Designing a minibinder for a bacterial acyl-CoA thioester hydrolase

The binder covers an exposed strand edge of a bacterial acyl-CoA thioester hydrolase, together with the helix beside it. A strand of the 66-residue binder pairs with that edge, and a binder helix lies across the neighbouring surface. All structures and effects on binding described here come from computation, with nothing measured.

Target sequence: MTTDTTKDWTLEQFPARAYDKLRFADTDRQGHVNNAVFSTLIETGRVELIYDPQAPLASPGTSFVIASLNLQLRAEIHWPGIVDIGTAVTRVGNSSMQLYQGLFQNGVCCATAETVIVCVDDSTQKSTPLPDSARHTLAQYQTAEKKV

Starting binder sequence: MKRTVELEGDGAEIEVREPEEPPDDAPDDRPYGSISINFSADAYVPESEFNRIVMEAMRESPAFRS

This is the structural model for those sequences.
Amino acid sequence: MTTDTTKDWTLEQFPARAYDKLRFADTDRQGHVNNAVFSTLIETGRVELIYDPQAPLASPGTSFVIASLNLQLRAEIHWPGIVDIGTAVTRVGNSSMQLYQGLFQNGVCCATAETVIVCVDDSTQKSTPLPDSARHTLAQYQTAEKKV
Amino acid sequence: MKRTVELEGDGAEIEVREPEEPPDDAPDDRPYGSISINFSADAYVPESEFNRIVMEAMRESPAFRS
Repeated sequence: MTTDTTKDWTLEQFPARAYDKLRFADTDRQGHVNNAVFSTLIETGRVELIYDPQAPLASPGTSFVIASLNLQLRAEIHWPGIVDIGTAVTRVGNSSMQLYQGLFQNGVCCATAETVIVCVDDSTQKSTPLPDSARHTLAQYQTAEKKV
Repeated sequence: MKRTVELEGDGAEIEVREPEEPPDDAPDDRPYGSISINFSADAYVPESEFNRIVMEAMRESPAFRS
């Protein structure tokens, strides 16, 4: 475990990029984006990678389940505007992948997330190996291991 | 303050960690808050439903009132 060489990533360090336009309905009484919405913004980055219709990661008869999420809130997000979302693949296992993501508004890192995702056989709900095509795609988004 | 929320039937444990006043020697970059979700192997949640469950848990936690 190494903790002192990776503080915060900048958006430009992430191989995969997405964004969301903030909705007024997502704000609280103080005009800040409700904290629960951070998870939705993280989801946008995740699904744009794993459900890309031009490079879908799952084979027929398989799907993805979430094994864990660690979400760290670092700064408030303000409406109006856009949130930029960075996603990197930090680990690819036999049946799983680990993502690291960051939320950015105006260059400020507002949140980070680590997610473990598992490929499962739809009929058994047991883990099943990632397809070779998925491994190829994930390697394109893989960077040096995120150290926490 | 930590809270663990066990979702009935899903076998999930959610830990919500509120920001606390840091000790005097804490790093300056301490996170504002955190949420940790770990699932048992028998109760993994489909990715397509995951965010709904997380948001519901966060809204039910006093730490995520806003």

At the start, binder residues 32 to 39 make backbone hydrogen bonds with target Leu73, Leu71, Leu69 and Ala67. The binder helix faces target Asn35, Ala36, Ser39, Thr40, Glu43 and Arg46. Every replacement is in the binder, and each variant is compared with the reference, the best design up to that point.

1. What happens with p.Ile35Asn, p.Phe50Ala and p.Asn51Gln? The variant is less likely to bind, by the model, and has no reliable pose. In the reference, binder Ile35 rests on target Leu71, Phe50 covers target Ile66 and Leu69, and Asn51 hydrogen-bonds to target Ser39 and Thr40. Removing two hydrophobic side chains plausibly costs packing, though the three effects cannot be separated.

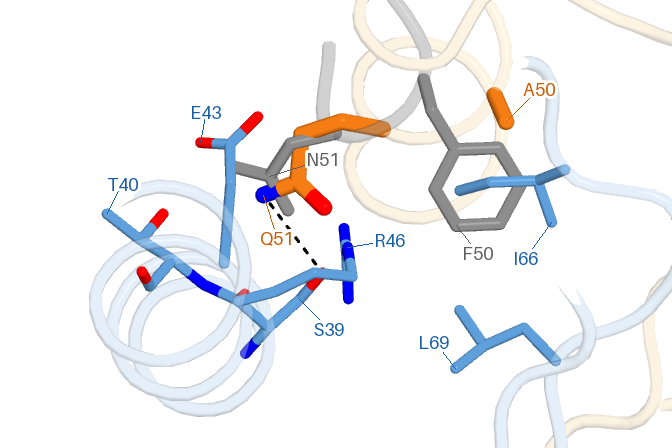
Replacements p.Asn51Gln and p.Phe50Ala near target Ser39, Thr40, Ile66 and Leu69, with old side chains gray, new ones orange and target residues blue. Here and below, any dashes link polar atoms that lie close in one sampled model; a bond that most other predictions lack is treated as absent in the text.

2. How do p.Lys2Pro, p.Asp24Pro and p.Ala26Pro fare? They give a predicted gain and form the new reference. None of these loop positions holds a steady contact before or after. Nearby, however, binder Pro23 now meets target Glu76, and Pro27 meets target Ala75 and Val108, while binder Glu47 loses some contacts. Proline restricts the backbone, so a stiffer loop may settle more readily against the target.

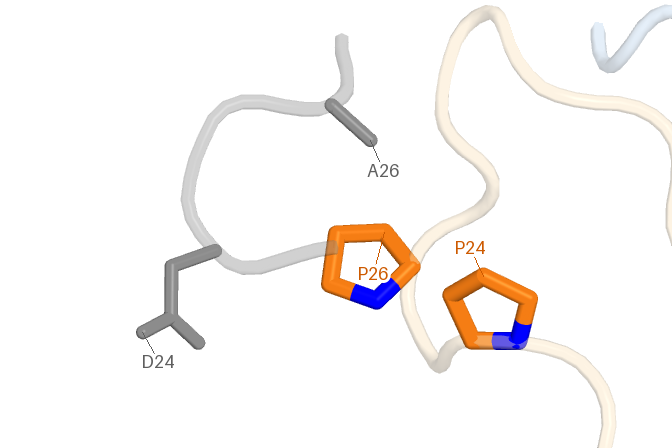
Replacements p.Asp24Pro and p.Ala26Pro, with the old binder laid onto the new pose and no target residue near enough to draw.

3. What do p.Asp28Ser and p.Pro31Ala do? Predicted binding is about the same, so the reference stays. Binder residue 28 only grazes target Arg74 in either form, and Ala31 rests on target Gln72 as the proline does. This contact apparently does not need the proline ring.

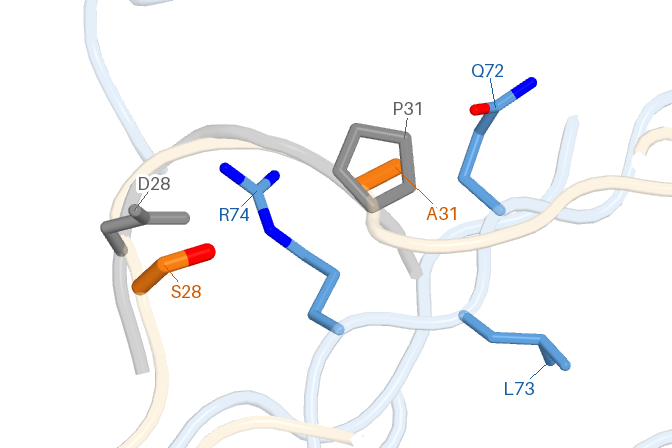
Replacements p.Pro31Ala and p.Asp28Ser beside target Gln72, Leu73 and Arg74.

4. What follows from p.Ser36Tyr and p.Tyr44Asp? This variant is expected to be a weaker binder, and the model cannot place it with confidence. Binder Ser36 only brushes target Leu69 and Asn70, whereas Tyr44 covers target Val65, Ile66, Ala67 and Val118. A short, charged aspartate is a poor chemical match for that nonpolar patch, although the bulky Tyr36 could also contribute.

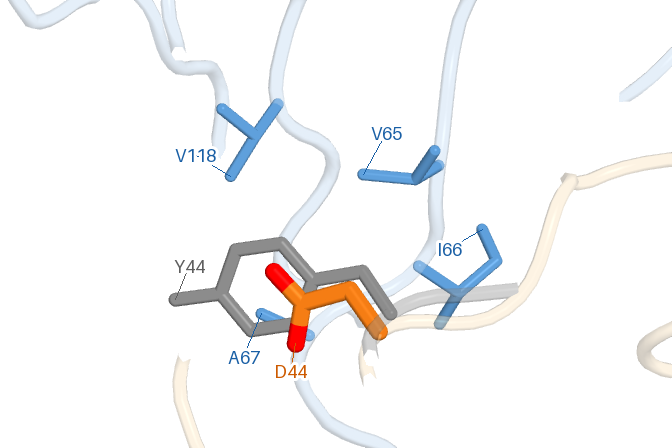
Replacement p.Tyr44Asp at target Val65, Ile66, Ala67 and Val118.

5. How does the design respond to p.Ser34Ile and p.Phe64Met? The model finds it about as likely to bind, and the reference is retained. Binder Ser34 lies against target Gln72 and Phe64 against target Leu73, and both new side chains touch more lightly. Binder Ile35 picks up a contact with target Leu73, which may compensate.

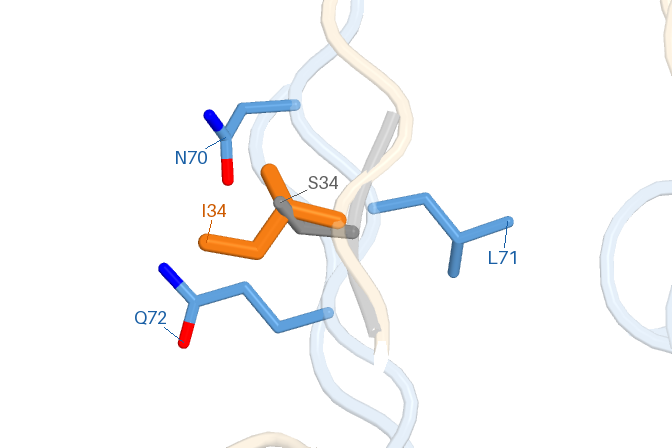
Replacement p.Ser34Ile alongside target Asn70, Leu71 and Gln72.

6. What is the effect of p.Arg30His and p.Phe39Trp? The result is a predicted loss. Binder His30 skims target Arg74 just as the arginine does, and Trp39 keeps both the backbone hydrogen bond and the packing with target Ala67. Some contacts shift around binder Glu47 and Phe50, but they offer no clear explanation.

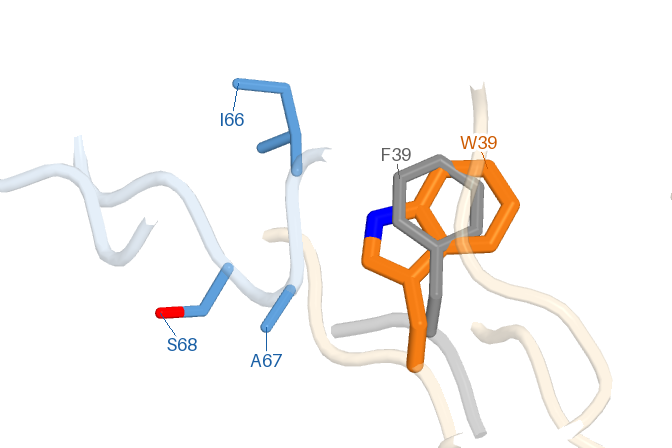
Replacement p.Phe39Trp next to target Ile66, Ala67 and Ser68.

7. Where do p.Phe50Tyr and p.Asn51Ile lead? They bring a large predicted loss, with no dependable pose. In the reference, binder Phe50 sits against target Arg46, Ile66 and Leu69, and Asn51 hydrogen-bonds to target Ser39 and Thr40. Tyrosine may push a hydroxyl into a largely nonpolar site, and an isoleucine side chain cannot form hydrogen bonds. Either could be responsible.

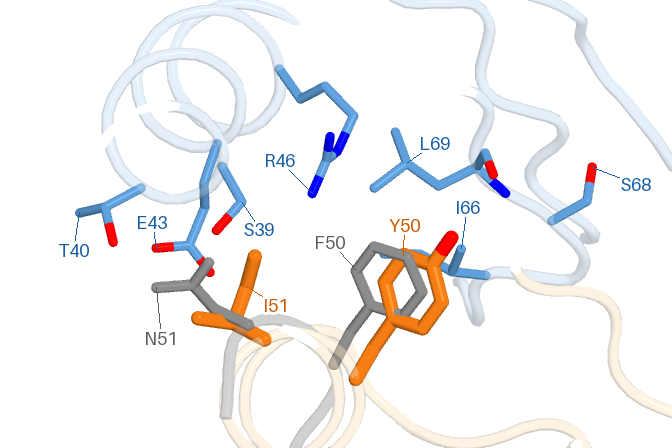
Replacements p.Phe50Tyr and p.Asn51Ile among target Ser39, Thr40, Glu43, Arg46, Ile66 and Leu69.

8. What about p.Asp28Ser with p.Asn51Arg? By the model, this variant is more likely to bind, and it becomes the reference. Binder Arg51 exchanges the asparagine's hydrogen bonds for a salt bridge with target Glu43, while Ser28 has no lasting contact. Binder Ala63 also gains a backbone hydrogen bond to target Asn35. The charge pairing is a plausible cause, though Arg51 is not tested alone.

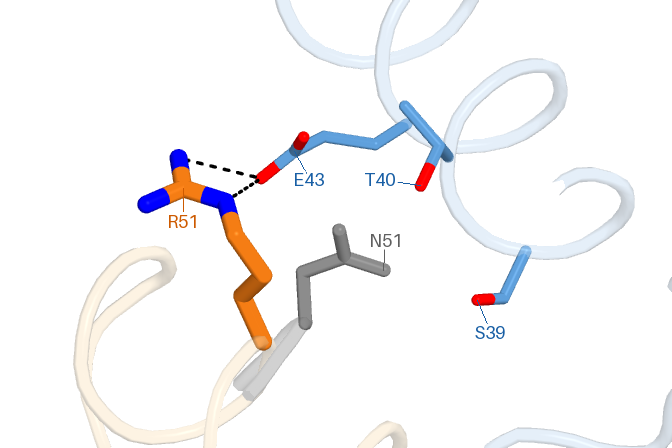
Replacement p.Asn51Arg facing target Ser39, Thr40 and Glu43.

9. What comes of p.Met58Phe and p.Ser66Asn? A stronger binder is expected, and both replacements are carried forward. Binder Met58 touches target Ala36 and Ser39, whereas Phe58 lies against target Asn35 and Ala36. Binder residue 66 gives up faint contacts with target Asp28 and Asn34, and the Ala63 hydrogen bond disappears. A rigid ring may fit the start of the target helix better, but the credit belongs to the pair.

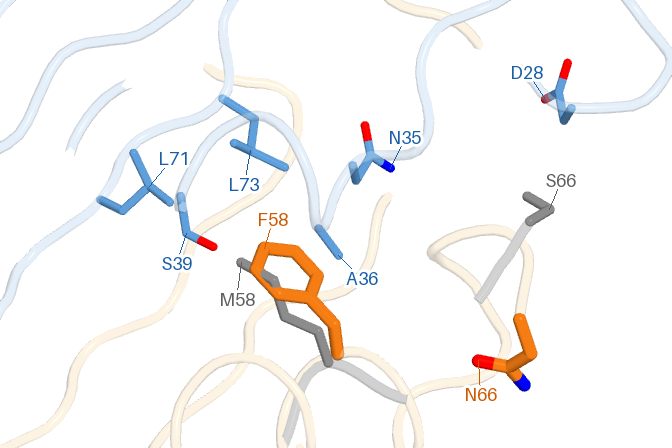
Replacements p.Met58Phe and p.Ser66Asn with target Asp28, Asn35, Ala36, Ser39, Leu71 and Leu73.

10. How do p.Ser34Lys and p.Ile37Arg affect the design? It is much less likely to bind, by the model, and its pose is uncertain. In the reference, binder Ser34 meets target Gln72, and Ile37 pairs through its backbone with target Leu69. Isoleucine favors strands and suits a leucine neighbour, so long, charged side chains may disturb this pairing.

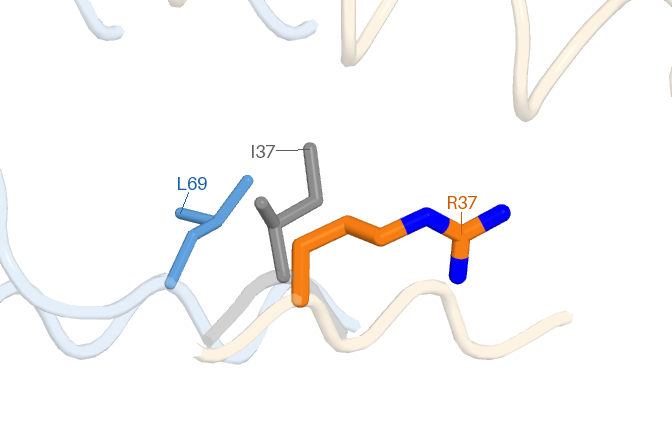
Replacement p.Ile37Arg opposite target Leu69.

11. What happens with p.Pro26Phe and p.Ile35Arg? The predicted loss is large, and no trustworthy pose emerges. Binder Pro26 has no steady contact in the reference, while Ile35 makes a backbone hydrogen bond with target Leu71. As with Asn35 in variant 1, a polar side chain may be ill suited to the leucines here. Losing a loop proline could matter too.

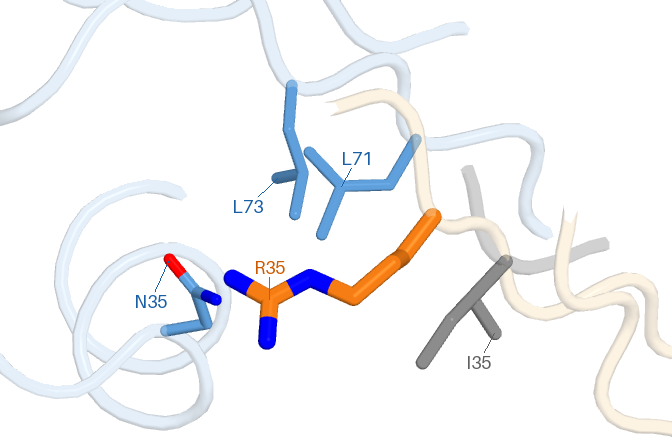
Replacement p.Ile35Arg near target Asn35, Leu71 and Leu73, with the variant laid onto the earlier design's pose.

12. What do p.Ser28Arg and p.Phe50Arg do? The model expects a weaker binder. Binder residue 28 remains marginal, grazing target Arg74. Binder Arg50 reaches target Val65 and hydrogen-bonds to the backbone of target Ile66, but the phenylalanine's packing on Ile66 and Leu69 is gone. Binder Tyr44 also loses target Val65, Ile66 and Ala67. The new contacts seem not to repay the lost hydrophobic cover.

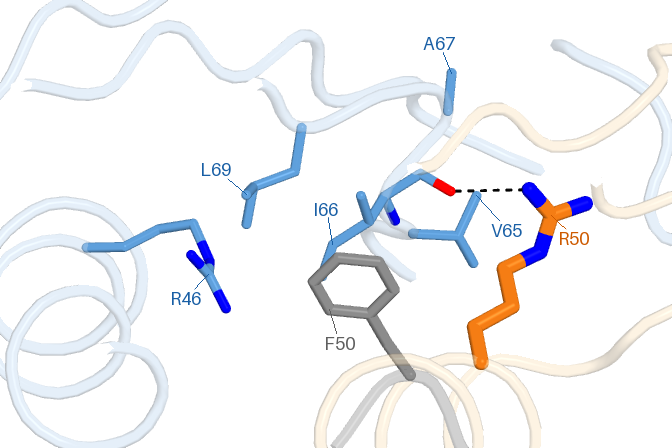
Replacement p.Phe50Arg amid target Arg46, Val65, Ile66, Ala67 and Leu69.

13. How do p.Glu47Lys and p.Phe64Tyr fare? A much weaker binder is predicted. Binder Glu47 forms a salt bridge with target Arg46, despite lying near the like-charged target Glu43. Lys47 loses that bridge and rests on target Tyr51. Binder Tyr64 contacts target Asn34 in place of Asn35 and Leu73, and binder Val45 loses its backbone bond to target Ile66. Both the charge reversal and the added hydroxyl may unsettle the interface.

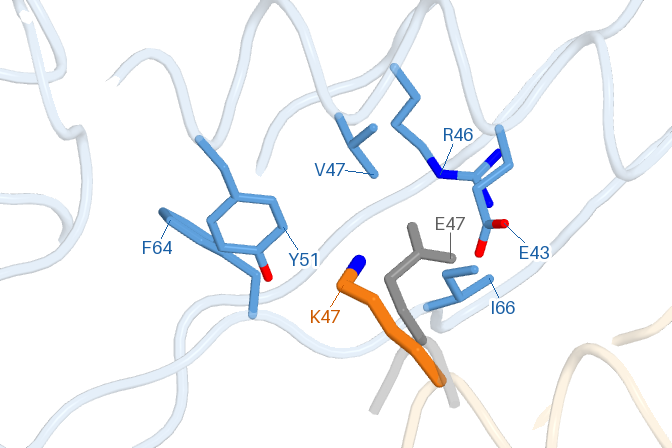
Replacement p.Glu47Lys near target Glu43, Arg46, Val47 and Tyr51.

14. What follows from p.Ser36Thr and p.Phe39Met? There is a predicted gain, making this the reference. Binder Thr36 hydrogen-bonds to target Asn70, which the serine only brushes. Binder Met39 preserves the backbone bond and packing with target Ala67. Threonine keeps a hydroxyl and favors strands more than serine does, which may help, although the methionine's share is unknown.

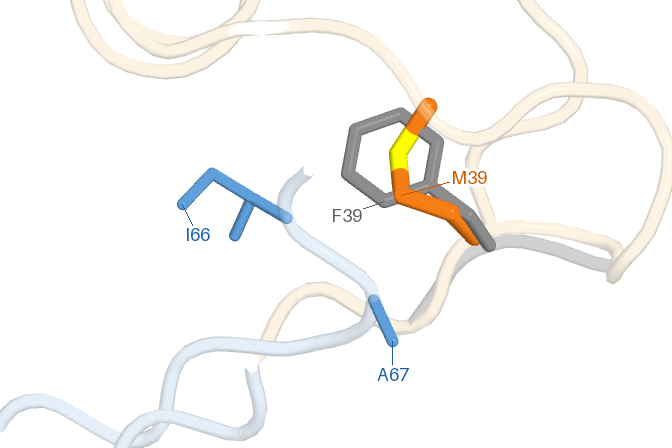
Replacement p.Phe39Met beside target Ile66 and Ala67.

15. What is the effect of p.Gly33Phe and p.Phe64Gln? Binding becomes less likely, by the model. Binder Phe33 keeps the glycine's backbone bond to target Leu73 and adds packing there. However, Gln64 loses the contacts with target Asn35 and Leu73, and binder Pro31 leaves target Arg74. Polar glutamine probably covers the leucine poorly, though the new ring at 33 may also be a burden.

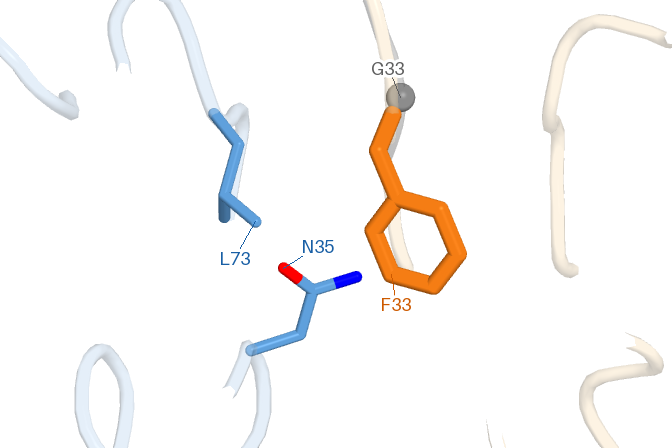
Replacement p.Gly33Phe near target Asn35 and Leu73.

16. Where do p.Pro23Thr and p.Phe64Leu lead? Predicted binding is essentially unchanged, and the reference stays. Binder Thr23 gives up target Glu76, and Pro27 leaves target Ala75. Binder Leu64 still rests on target Leu73 and makes a backbone hydrogen bond to target Asn35. Together with variant 5, this suggests that position 64 accepts nonpolar side chains without a ring.

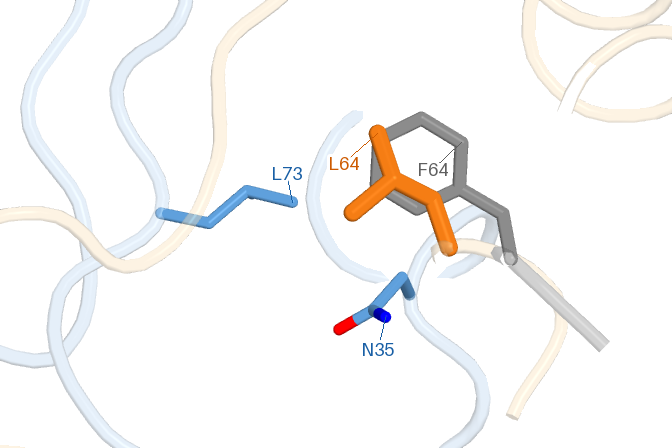
Replacement p.Phe64Leu at target Asn35 and Leu73.

17. What comes of p.Pro23Asn and p.Tyr32Asn? The variant is expected to be a far weaker binder. Binder Tyr32 pairs with target Leu73 and spreads over Leu73, Arg74 and Ala75, whereas Asn32 only grazes Leu73. Binder residues 23, 27 and 31 also lose contacts. Since variant 16 tolerates losing Pro23, removal of the tyrosine is the likelier cause.

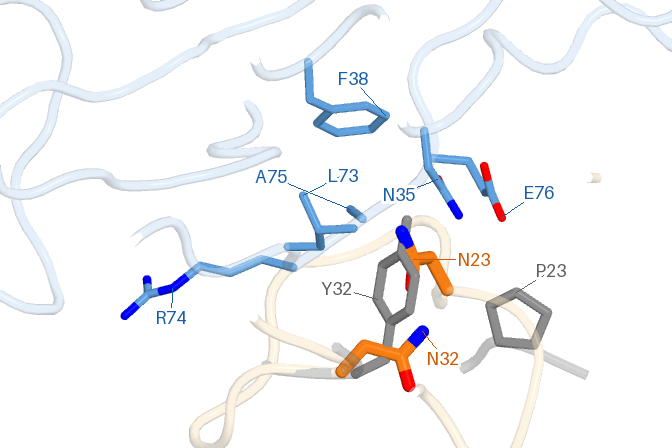
Replacements p.Tyr32Asn and p.Pro23Asn near target Leu73, Arg74, Ala75 and Glu76.

The best design overall is variant 14, which combines its own replacements with those of variants 2, 8 and 9. It has a confidently modelled interface and is predicted to be a much stronger binder than the starting design.

Final binder sequence: MPRTVELEGDGAEIEVREPEEPPPDPPSDRPYGSITINMSADAYVPESEFRRIVMEAFRESPAFRN

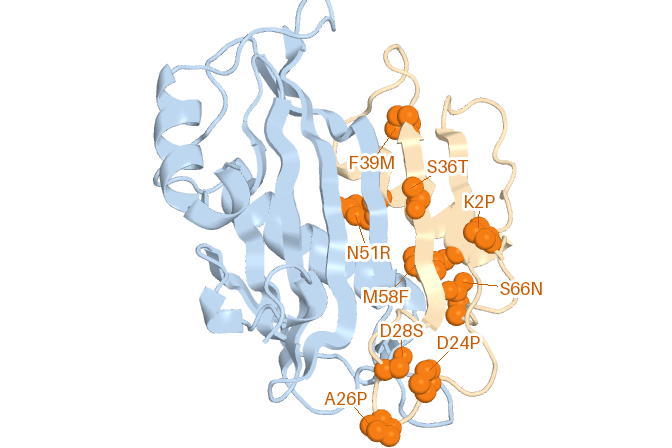
The whole final complex, with the target pale blue, the binder pale orange and side chains that differ from the start as orange spheres.

What does this target want from a binder? Because the replacements come in groups, preferences at single positions remain inferences. The predictions favor a strand paired with target Ala67 to Leu73, carrying an aromatic residue at binder position 32, isoleucines at 35 and 37, and a small hydroxyl side chain at 36 for target Asn70. Methionine or phenylalanine suits position 39, and a proline-rich loop appears useful ahead of the strand.

They also favor hydrophobic cover from binder Tyr44 over target Val65 to Ala67 and Val118, Phe50 over target Ile66 and Leu69, Phe58 by target Asn35 and Ala36, and a nonpolar residue 64 on target Leu73. The preferred charges are complementary, with binder Glu47 facing target Arg46 and binder Arg51 facing target Glu43. The changes to avoid, by the model, are charged or more polar replacements at binder positions 32, 35, 37, 44, 50 and 64, a positive charge at 47, and a nonpolar side chain at 51.